The target is an antibiotic biosynthesis monooxygenase from Actinomycetota, with the sequence: MSQILVVATLKIQDGKVDEAVAALTPVVEATHEEEGCLSYVLHRDINDPNTLVFVERWASQEALNGHMQQPHMLKLVELAGTMLAEPPQITFCESLGIGSSPKGSFDS

The starting binder is a nanobody, numbered sequentially along its chain: QLQLVESGGGLVQAGGSMRLSCAASRNVAKDWVGWHRQAPGKQRELVAKIYPGGTGYADSVKGRFTISRDNTKNTVYLQMNSLKVEDTAVYYCAAWVYSEYESYWGQGTQVTVSS

Here is the predicted structure of the unmutated complex.
């Protein structure tokens, strides 16, 4: 079972970033309670304060699929309708294990 | 997997009206759908969005543009009235399909507003 890394970039409408972070906070907290969530971290682009980035690690595809059906994720979709300036850019990744341990992998 | 095809662009005189259509290859009634535009040398910007529970507009188009949806045709429209030269741009349809956790963009349609 390969871990799934997700990078999701959210472009927030100008003037709504603080509201977006506040609305996302309970989503992050609930997601951390999901068994297959290895990490779920919200970041801000240091060069563009309206851009937020999720970097997520899921234990399996099944865990990620379960996450997408959770009530807090359905709530996120509703909240995103009011706050997003465009659709999220989402990339699903697996680590290639290149380089030395531990710097080259999350799966060690 | 979702295709979005914009149509309805072209040349229009300032003060005129135009309706853009975004035809989706399947139902998007429960998804986030937006119209965006990009003028030469500028960043792409949100113009209007429609999602479960509402709509939203950029300040520059409020009162002039209306987004709507016809779910029987899987089509999202942008009605543009009182057009200005500064509305000249390539207009893109975009969607966030939650059930797939995926985002899609159309190829764009040119709108040119002449004085």
């Amino acid at each position: 079972m390969s871990q799934i890394l997700v990078v999701a970039t959210l472009k927030i409408q100008d003037g709504k970033v603080d509201e977006a972070v506040a609305a996302l906070t309970p989503v992050v907290e609930a997601t951390h309670e999901e068994e297959g969530c290895l990490s779920y971290v919200l970041h801000r682009d240091i060069n563009d304060p309206n851009t937020l980035v999720f970097v997520e690690r899921w234990a399996s595809q099944e865990a990620l699929n379960g996450h997408m059906q959770q009530p807090h994720m359905l709530k996120l979709v509703e909240l995103a309708g009011t706050m997003l300036a465009e659709p999220p850019q989402i990339t699903f990744c697996e680590s290639l294990g290149i380089g030395s341990s531990p710097k080259g992998s999350f799966d060690s | 997997q979702l295709q979005l095809v914009e149509s309805g662009g072209g040349l229009v005189q300032a003060g005129g009206s135009m309706r853009l259509s975004c035809a989706a290859s399947r139902n998007v009634a429960k998804d986030w759908v937006g119209w965006h535009r990009q003028a030469p040398g500028k960043q792409r910007e949100l113009v209007a969005k429609i999602y479960p529970g509402g709509t939203g507009y950029a300040d520059s188009v409020k009162g002039r543009f209306t987004i709507s949806r016809d779910n029987t045709k899987n089509t999202v429209y942008l009605q543009m009235n009182s057009l200005k030269v500064e509305d000249t741009a390539v207009y893109y349809c975009a969607a966030w399909v939650y059930s797939e956790y995926e985002s899609y963009w159309g190829q764009g349609t040119q709108v040119t507003v002449s004085s």

Every structure and outcome described here is a computed prediction, and none rests on measurement.

Against the starting design, the first running best, the swaps W96F, Y101W and S103N are predicted to make a far poorer binder. All lie in the CDR3 loop, where Trp96 rests on target Val77, Ala80, Leu84, Pro87 and Pro88, Tyr101 covers target Met68, Met73, Ile90 and Phe92, and Ser103 hydrogen-bonds to the backbone of target Pro88. The variant has no reliable bound structure, so a disturbed fit to this nonpolar surface is only an inference.

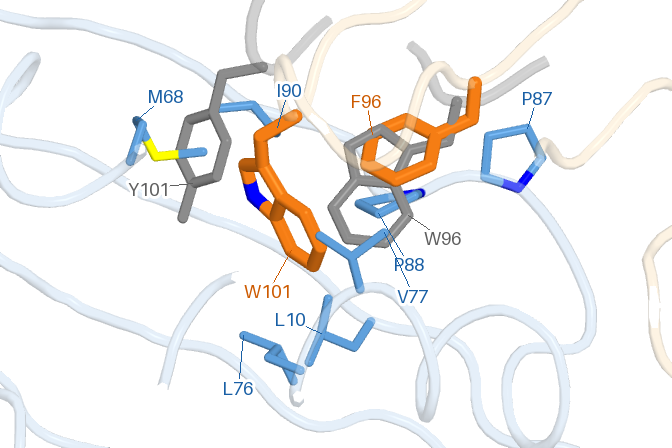
Y101W and W96F near target Met68, Val77 and Pro87, with old side chains gray, new ones orange and target residues blue. In every panel, a dashed line is a polar contact in that particular model; the description keeps to bonds found in a majority of the models.

The expected effect of Y51N, Y101L and E102M on affinity is detrimental. In CDR2, Asn51 trades the tyrosine's contact with target Gly81 and Thr82 for a hydrogen bond to the backbone of target Glu78. Leu101 loses target Met73, while Met102 settles against target Phe92. Binder Trp32 also leaves target Leu84 and Ala85, and binder Lys49 loses its bond to target Gln13, so the losses may outweigh the gains.

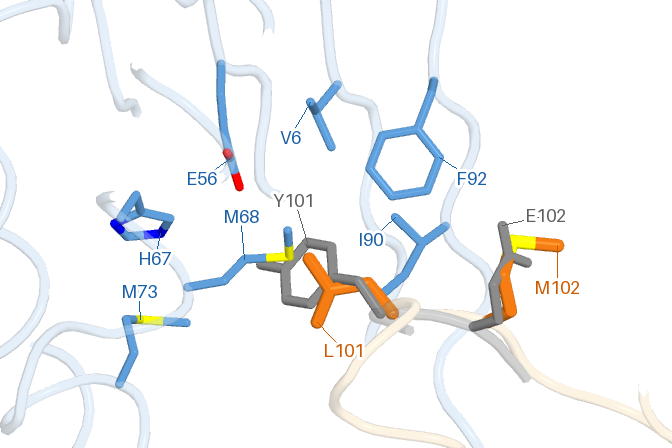
Y101L and E102M near target Met68, Met73, Ile90 and Phe92.

The binder bearing W32L, A95F and E102L is predicted to engage the target far less tightly than the running best does. Trp32, in CDR1, spans target Gly81 and the loop from Leu84 to Pro87, whereas binder Ala95 and Glu102 only graze the target. Leucine probably cannot cover the same area, but no dependable pose shows which swap matters.

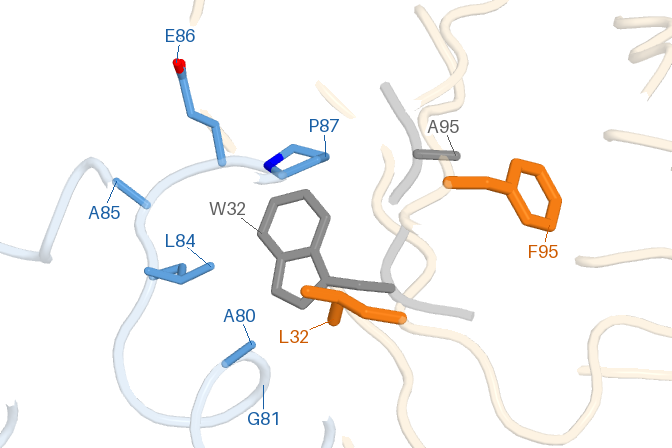
W32L and A95F near target Gly81, Leu84 and Pro87.

The next change is Y51P, A94E and Y101L, and the modelled hold on the target is far looser. Binder Ala94 sits against target Pro87, where a charged glutamate may fit poorly, and proline at binder position 51 could distort CDR2. Both readings are tentative because the variant cannot be placed with confidence.

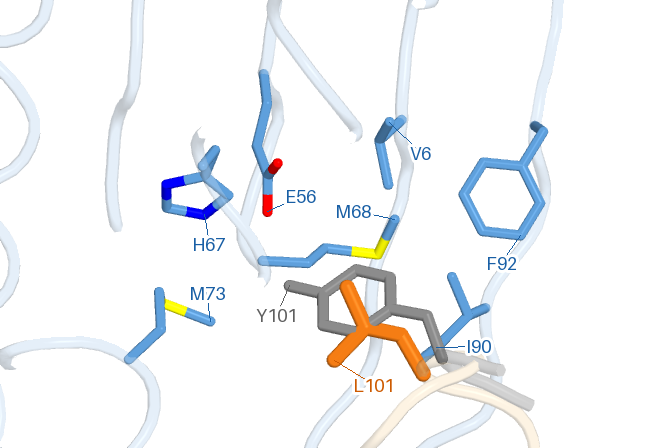
Y101L, laid onto the earlier design's pose, near target Met68, Ile90 and Phe92.

With Y51L, Y101F and S103G in place, the binder is predicted to underperform the running best. The swaps remove the ring beside target Gly81 and Thr82, take the hydroxyl from binder Tyr101, and add flexibility where the binder bonds to target Pro88. Any of these could be costly, and the new contacts are uncertain.

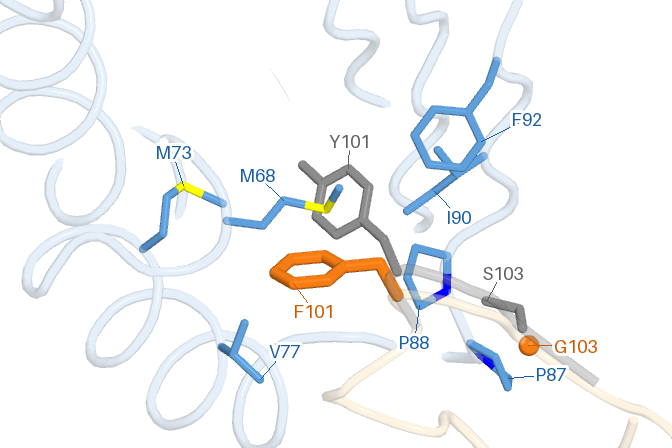
Y101F and S103G near target Met68, Pro88 and Ile90.

Carrying Y98F and E102I, the binder is expected to bind worse than the running best. Tyr98, in CDR3, hydrogen-bonds to the backbone of target Met68 and lies against Met68, Met73 and Val77. Phe98, lacking the hydroxyl, keeps only target Val77, and Ile102 finds no lasting partner. Binder Trp32 also loses target Gly81, Leu84 and Ala85, which may contribute to the decline.

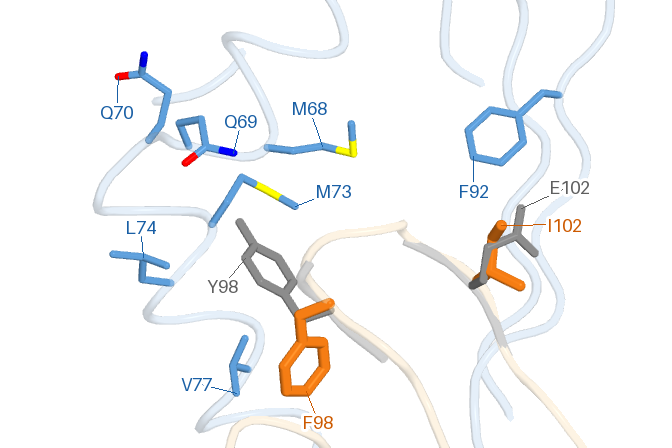
Y98F and E102I near target Met68, Met73, Val77 and Phe92.

Against the running best, Y98I, Y101F and S103T are predicted to leave a much poorer binder. They alter both tyrosines that meet target Met68 and Met73, and put a branched side chain at the bond to target Pro88. No trustworthy pose emerges, so the contacts cannot single out a cause.

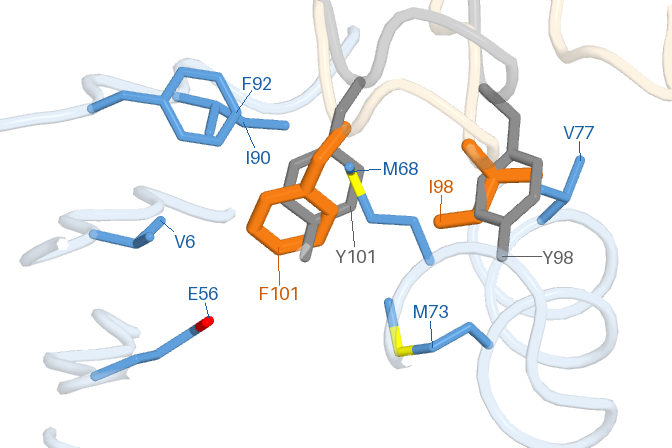
Y101F and Y98I near target Met68, Met73 and Val77.

The computed effect of W32G and W96V on affinity is strongly detrimental. Both binder tryptophans lie against target Leu84 and Pro87, and neither glycine nor valine offers a comparably broad, flat face. Lost nonpolar coverage is a likely explanation, although the variant's placement is unresolved.

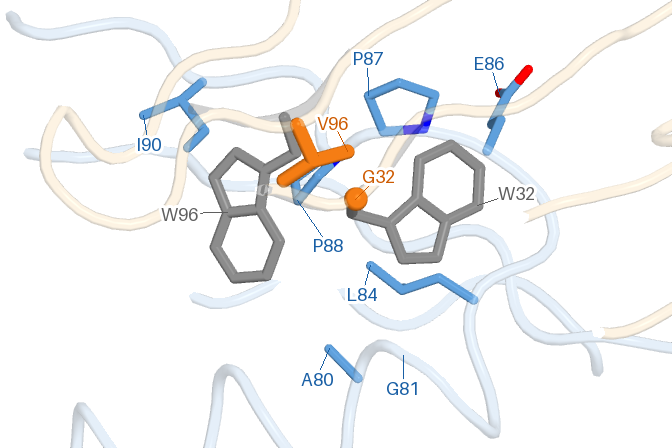
W96V and W32G, laid onto the earlier design's pose, near target Leu84, Pro87 and Pro88.

The binder bearing W32K, A95M and S103V is modelled to engage far less tightly than the running best does. A flexible, charged lysine replaces the ring on the target's Leu84 to Pro87 loop, methionine adds bulk near target Pro87, and valine has no hydroxyl to offer target Pro88. Without a settled pose, these remain possible causes.

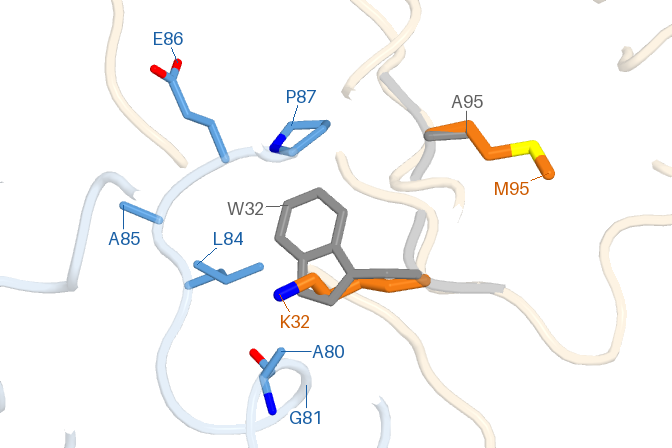
W32K and A95M, laid onto the earlier design's pose, near target Leu84, Glu86 and Pro87.

After the swaps W32Y and K49Y, the predicted hold is much looser. Binder Lys49, in CDR2, sits near the like charge of target Lys16, but hydrogen-bonds to target Gln13 and the backbone of Gly81, Thr82 and Leu84. Tyrosine is unlikely to reproduce that network or the reach of binder Trp32, though the new arrangement is uncertain.

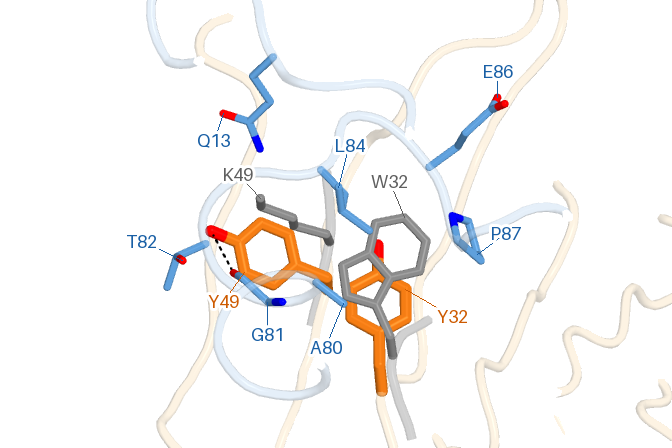
W32Y and K49Y near target Gln13, Gly81, Thr82 and Leu84.

With Y51S, W96I and Y101V in place, the binder is expected to fall far short of the running best. Smaller side chains replace the aromatic rings facing target Gly81, Pro87 and Met68, respectively. No convincing complex is found, plausibly because too much contact surface disappears at once.

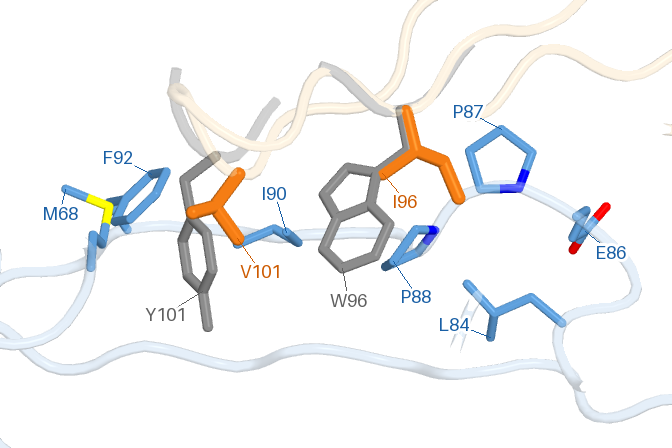
W96I and Y101V, laid onto the earlier design's pose, near target Met68, Pro87 and Ile90.

Carrying K49Y, Y51T and A94Y, the binder is predicted to bind worse than the running best. It loses the amine that bonds to the target backbone and the ring beside target Thr82, while a bulky Tyr94 may crowd target Pro87. The pose is too doubtful to separate these effects.

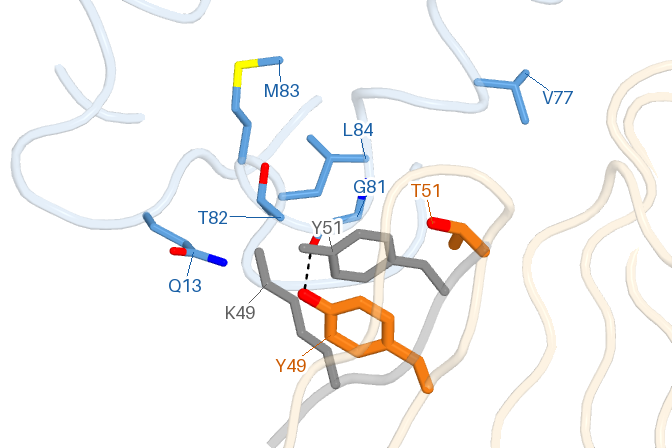
K49Y and Y51T near target Gln13, Gly81 and Thr82.

Against the running best, A95L and Y98F are predicted to leave binding essentially unchanged, and the starting design is kept. Leu95, like the alanine, only brushes target Pro87. Phe98 again gives up target Met68 and Met73, and binder Trp32, Trp96 and Tyr101 each shed some contact. The contacts do not explain the even result, but it suggests that the Tyr98 hydrogen bond is dispensable.

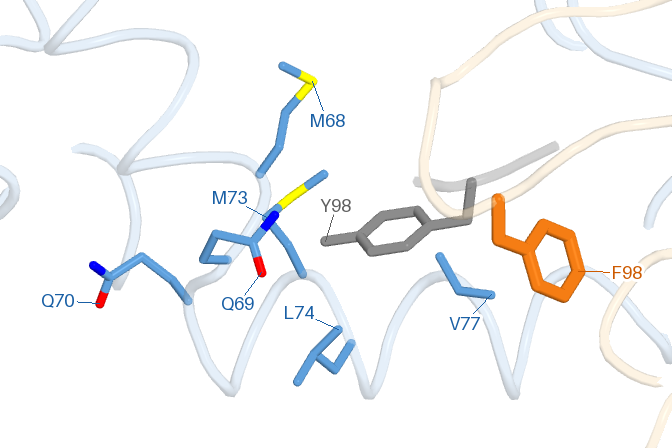
Y98F near target Met68, Met73 and Val77.

The expected effect of G53E and G56D on affinity is beneficial, and this variant becomes the running best. Neither CDR2 glycine has a steady partner, whereas Glu53 reaches target Glu78 and Asp56 lightly touches target Gln13 and Thr82. A wider footprint or a stiffer loop may help. The contacts explain the gain poorly, however, since Glu53 approaches a like charge and binder His36 no longer leans on target Glu86.

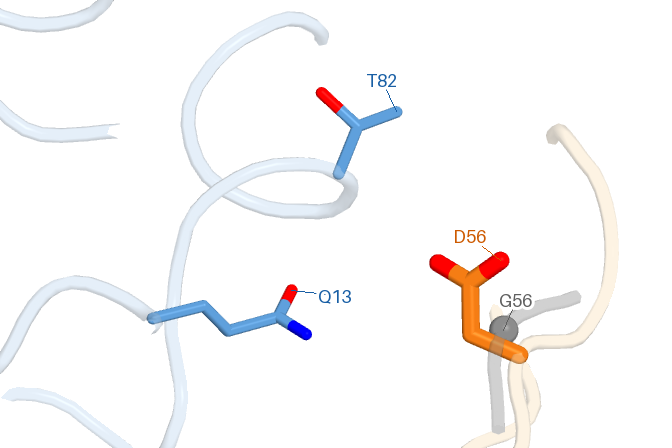
G56D near target Gln13 and Thr82.

The binder bearing P52K, G54D and T55I is predicted to engage more tightly than the running best does, and these swaps are also carried forward. None of the replaced residues holds the target steadily. Lys52 now forms a salt bridge with Glu78 on a target helix, Asp54 rests against target Thr82, and Ile55 remains unengaged. Binder Tyr51 gains a hydrogen bond to target Glu78, Asp56 gains one to target Gln13, and His36 regains target Glu86, while Lys49 loses its bonds to target Gln13, Thr82 and Leu84. Better charge pairing across CDR2 plausibly outweighs that loss, although no swap is tested alone.

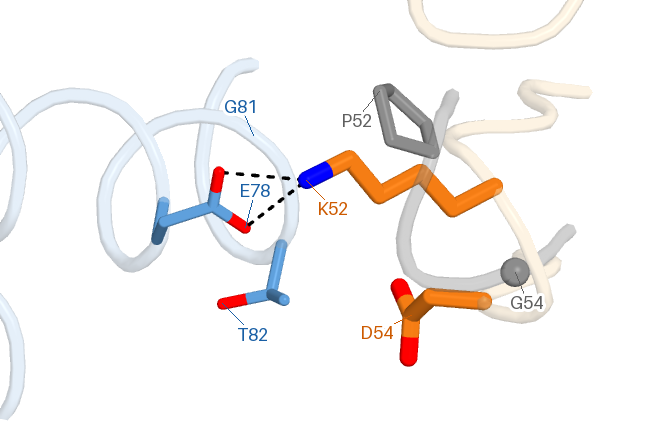
G54D and P52K near target Glu78, Gly81 and Thr82.

The next change is A29G, Y98I and Y101L, and the modelled hold is tighter, making this variant the running best. Just before these swaps, binder Tyr98 touches target Val77 and bonds to the Met68 backbone, while binder Tyr101 touches target Met68 and bonds to Gln69. Ile98 keeps target Val77, Leu101 meets both Met68 and Val77, and binder position 29 has no stable contact either way. Aliphatic side chains may suit this nonpolar patch well enough to offset the lost hydrogen bonds. Both CDR3 swaps also occur in earlier, poorer variants, so the accompanying residues appear to matter.

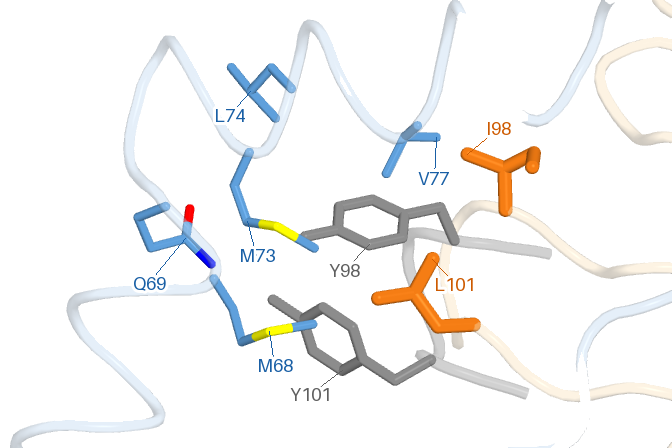
Y98I and Y101L near target Met68, Gln69 and Val77.

With W32Y, Y51A and D54P in place, the binder is predicted to underperform the running best by a wide margin. Tyr32 still touches target Gly81, but loses the tryptophan's hydrogen bond to that backbone and its contacts from Leu84 to Pro87. Ala51 releases target Glu78 and Gly81, and Pro54 releases target Thr82. Binder framework residues His36 and Leu46 lose their hold on target Ala85, suggesting that the disruption spreads beyond the swapped sites.

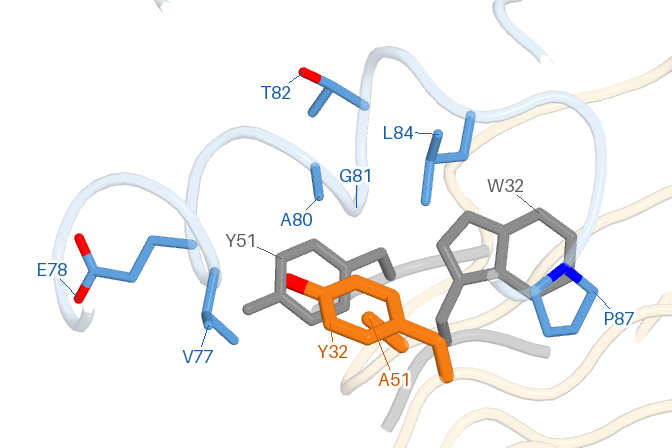
W32Y and Y51A near target Glu78, Gly81, Leu84 and Pro87.

Carrying D56G, W96F and E102Q, the binder is expected to bind far worse than the running best. Gly56 forfeits the aspartate's hydrogen bond to target Gln13 and its salt bridge with target Lys16. Phe96 keeps target Pro87 and Pro88 and reaches Ile90, but leaves Val77, Ala80 and Leu84. Gln102 merely skims target Ile90 and Phe92, and binder Trp32 slips off target Leu84 and Ala85. The polar losses, the nonpolar losses or both could be responsible.

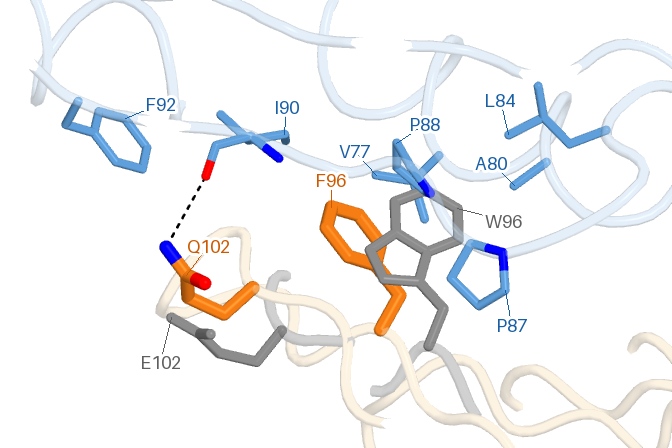
W96F and E102Q near target Val77, Leu84, Pro87 and Ile90.

Against the running best, Y51F, D56N and A94G are predicted to leave binding about the same, and they are not kept. Phe51 stays against target Glu78 and Gly81 without the hydrogen bond, Asn56 keeps target Gln13 without the Lys16 salt bridge, and Gly94 retains only a faint contact with target Pro87. The ring at binder position 51 and the bond to target Gln13 may therefore matter more than the hydroxyl or the charge.

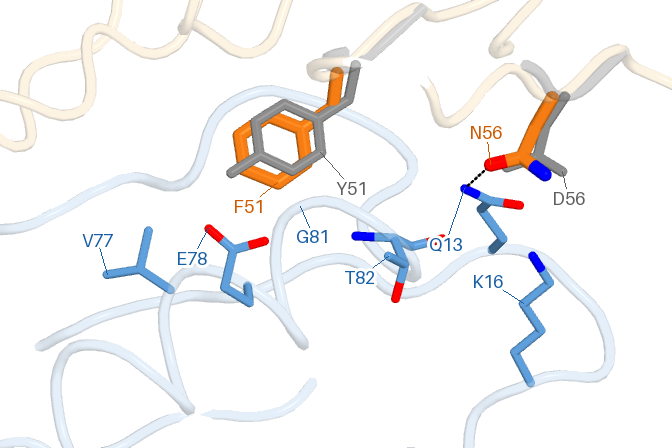
Y51F and D56N near target Gln13, Lys16, Glu78 and Gly81.

The best design overall carries A29G, P52K, G53E, G54D, T55I, G56D, Y98I and Y101L. It has a confidently modelled interface and is predicted to bind far better than the starting design. Its sequence is: QLQLVESGGGLVQAGGSMRLSCAASRNVGKDWVGWHRQAPGKQRELVAKIYKEDIDYADSVKGRFTISRDNTKNTVYLQMNSLKVEDTAVYYCAAWVISELESYWGQGTQVTVSS

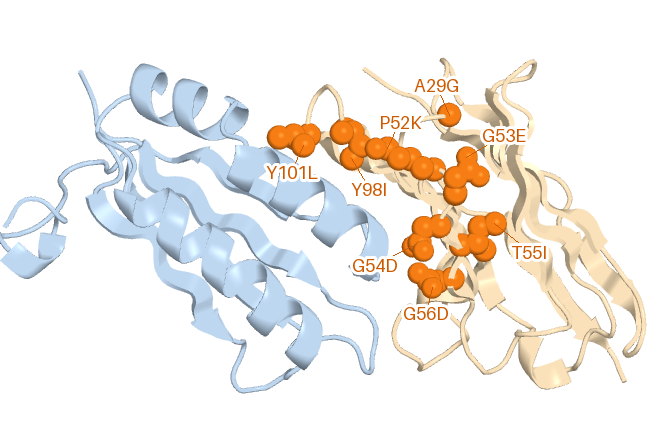
The whole final complex, with the target pale blue, the binder pale orange and side chains that differ from the start as orange spheres.

The predictions favor a binder that keeps Trp32 and Trp96 spread over the target's helix and loop between Val77 and Pro88. Around them, binder His36, Lys49 and Ser103 hydrogen-bond to the target backbone, while Leu46, Trp105 and a small residue at position 94 line the same loop. In CDR2, they favor an aromatic ring at 51 and a positive charge at 52 facing target Glu78, aspartate at 54 against target Thr82, and aspartate or asparagine at 56 for target Gln13. In that setting, aliphatic residues at binder positions 98 and 101 suit the patch formed by target Met68 and Val77.

The predictions disfavor every variant that replaces Trp32, Trp96, Lys49 or Ser103, removes the aromatic ring at 51, or puts a bulky or charged residue at 94. Because the swaps always come in groups, these preferences describe combinations and do not establish the worth of any single residue.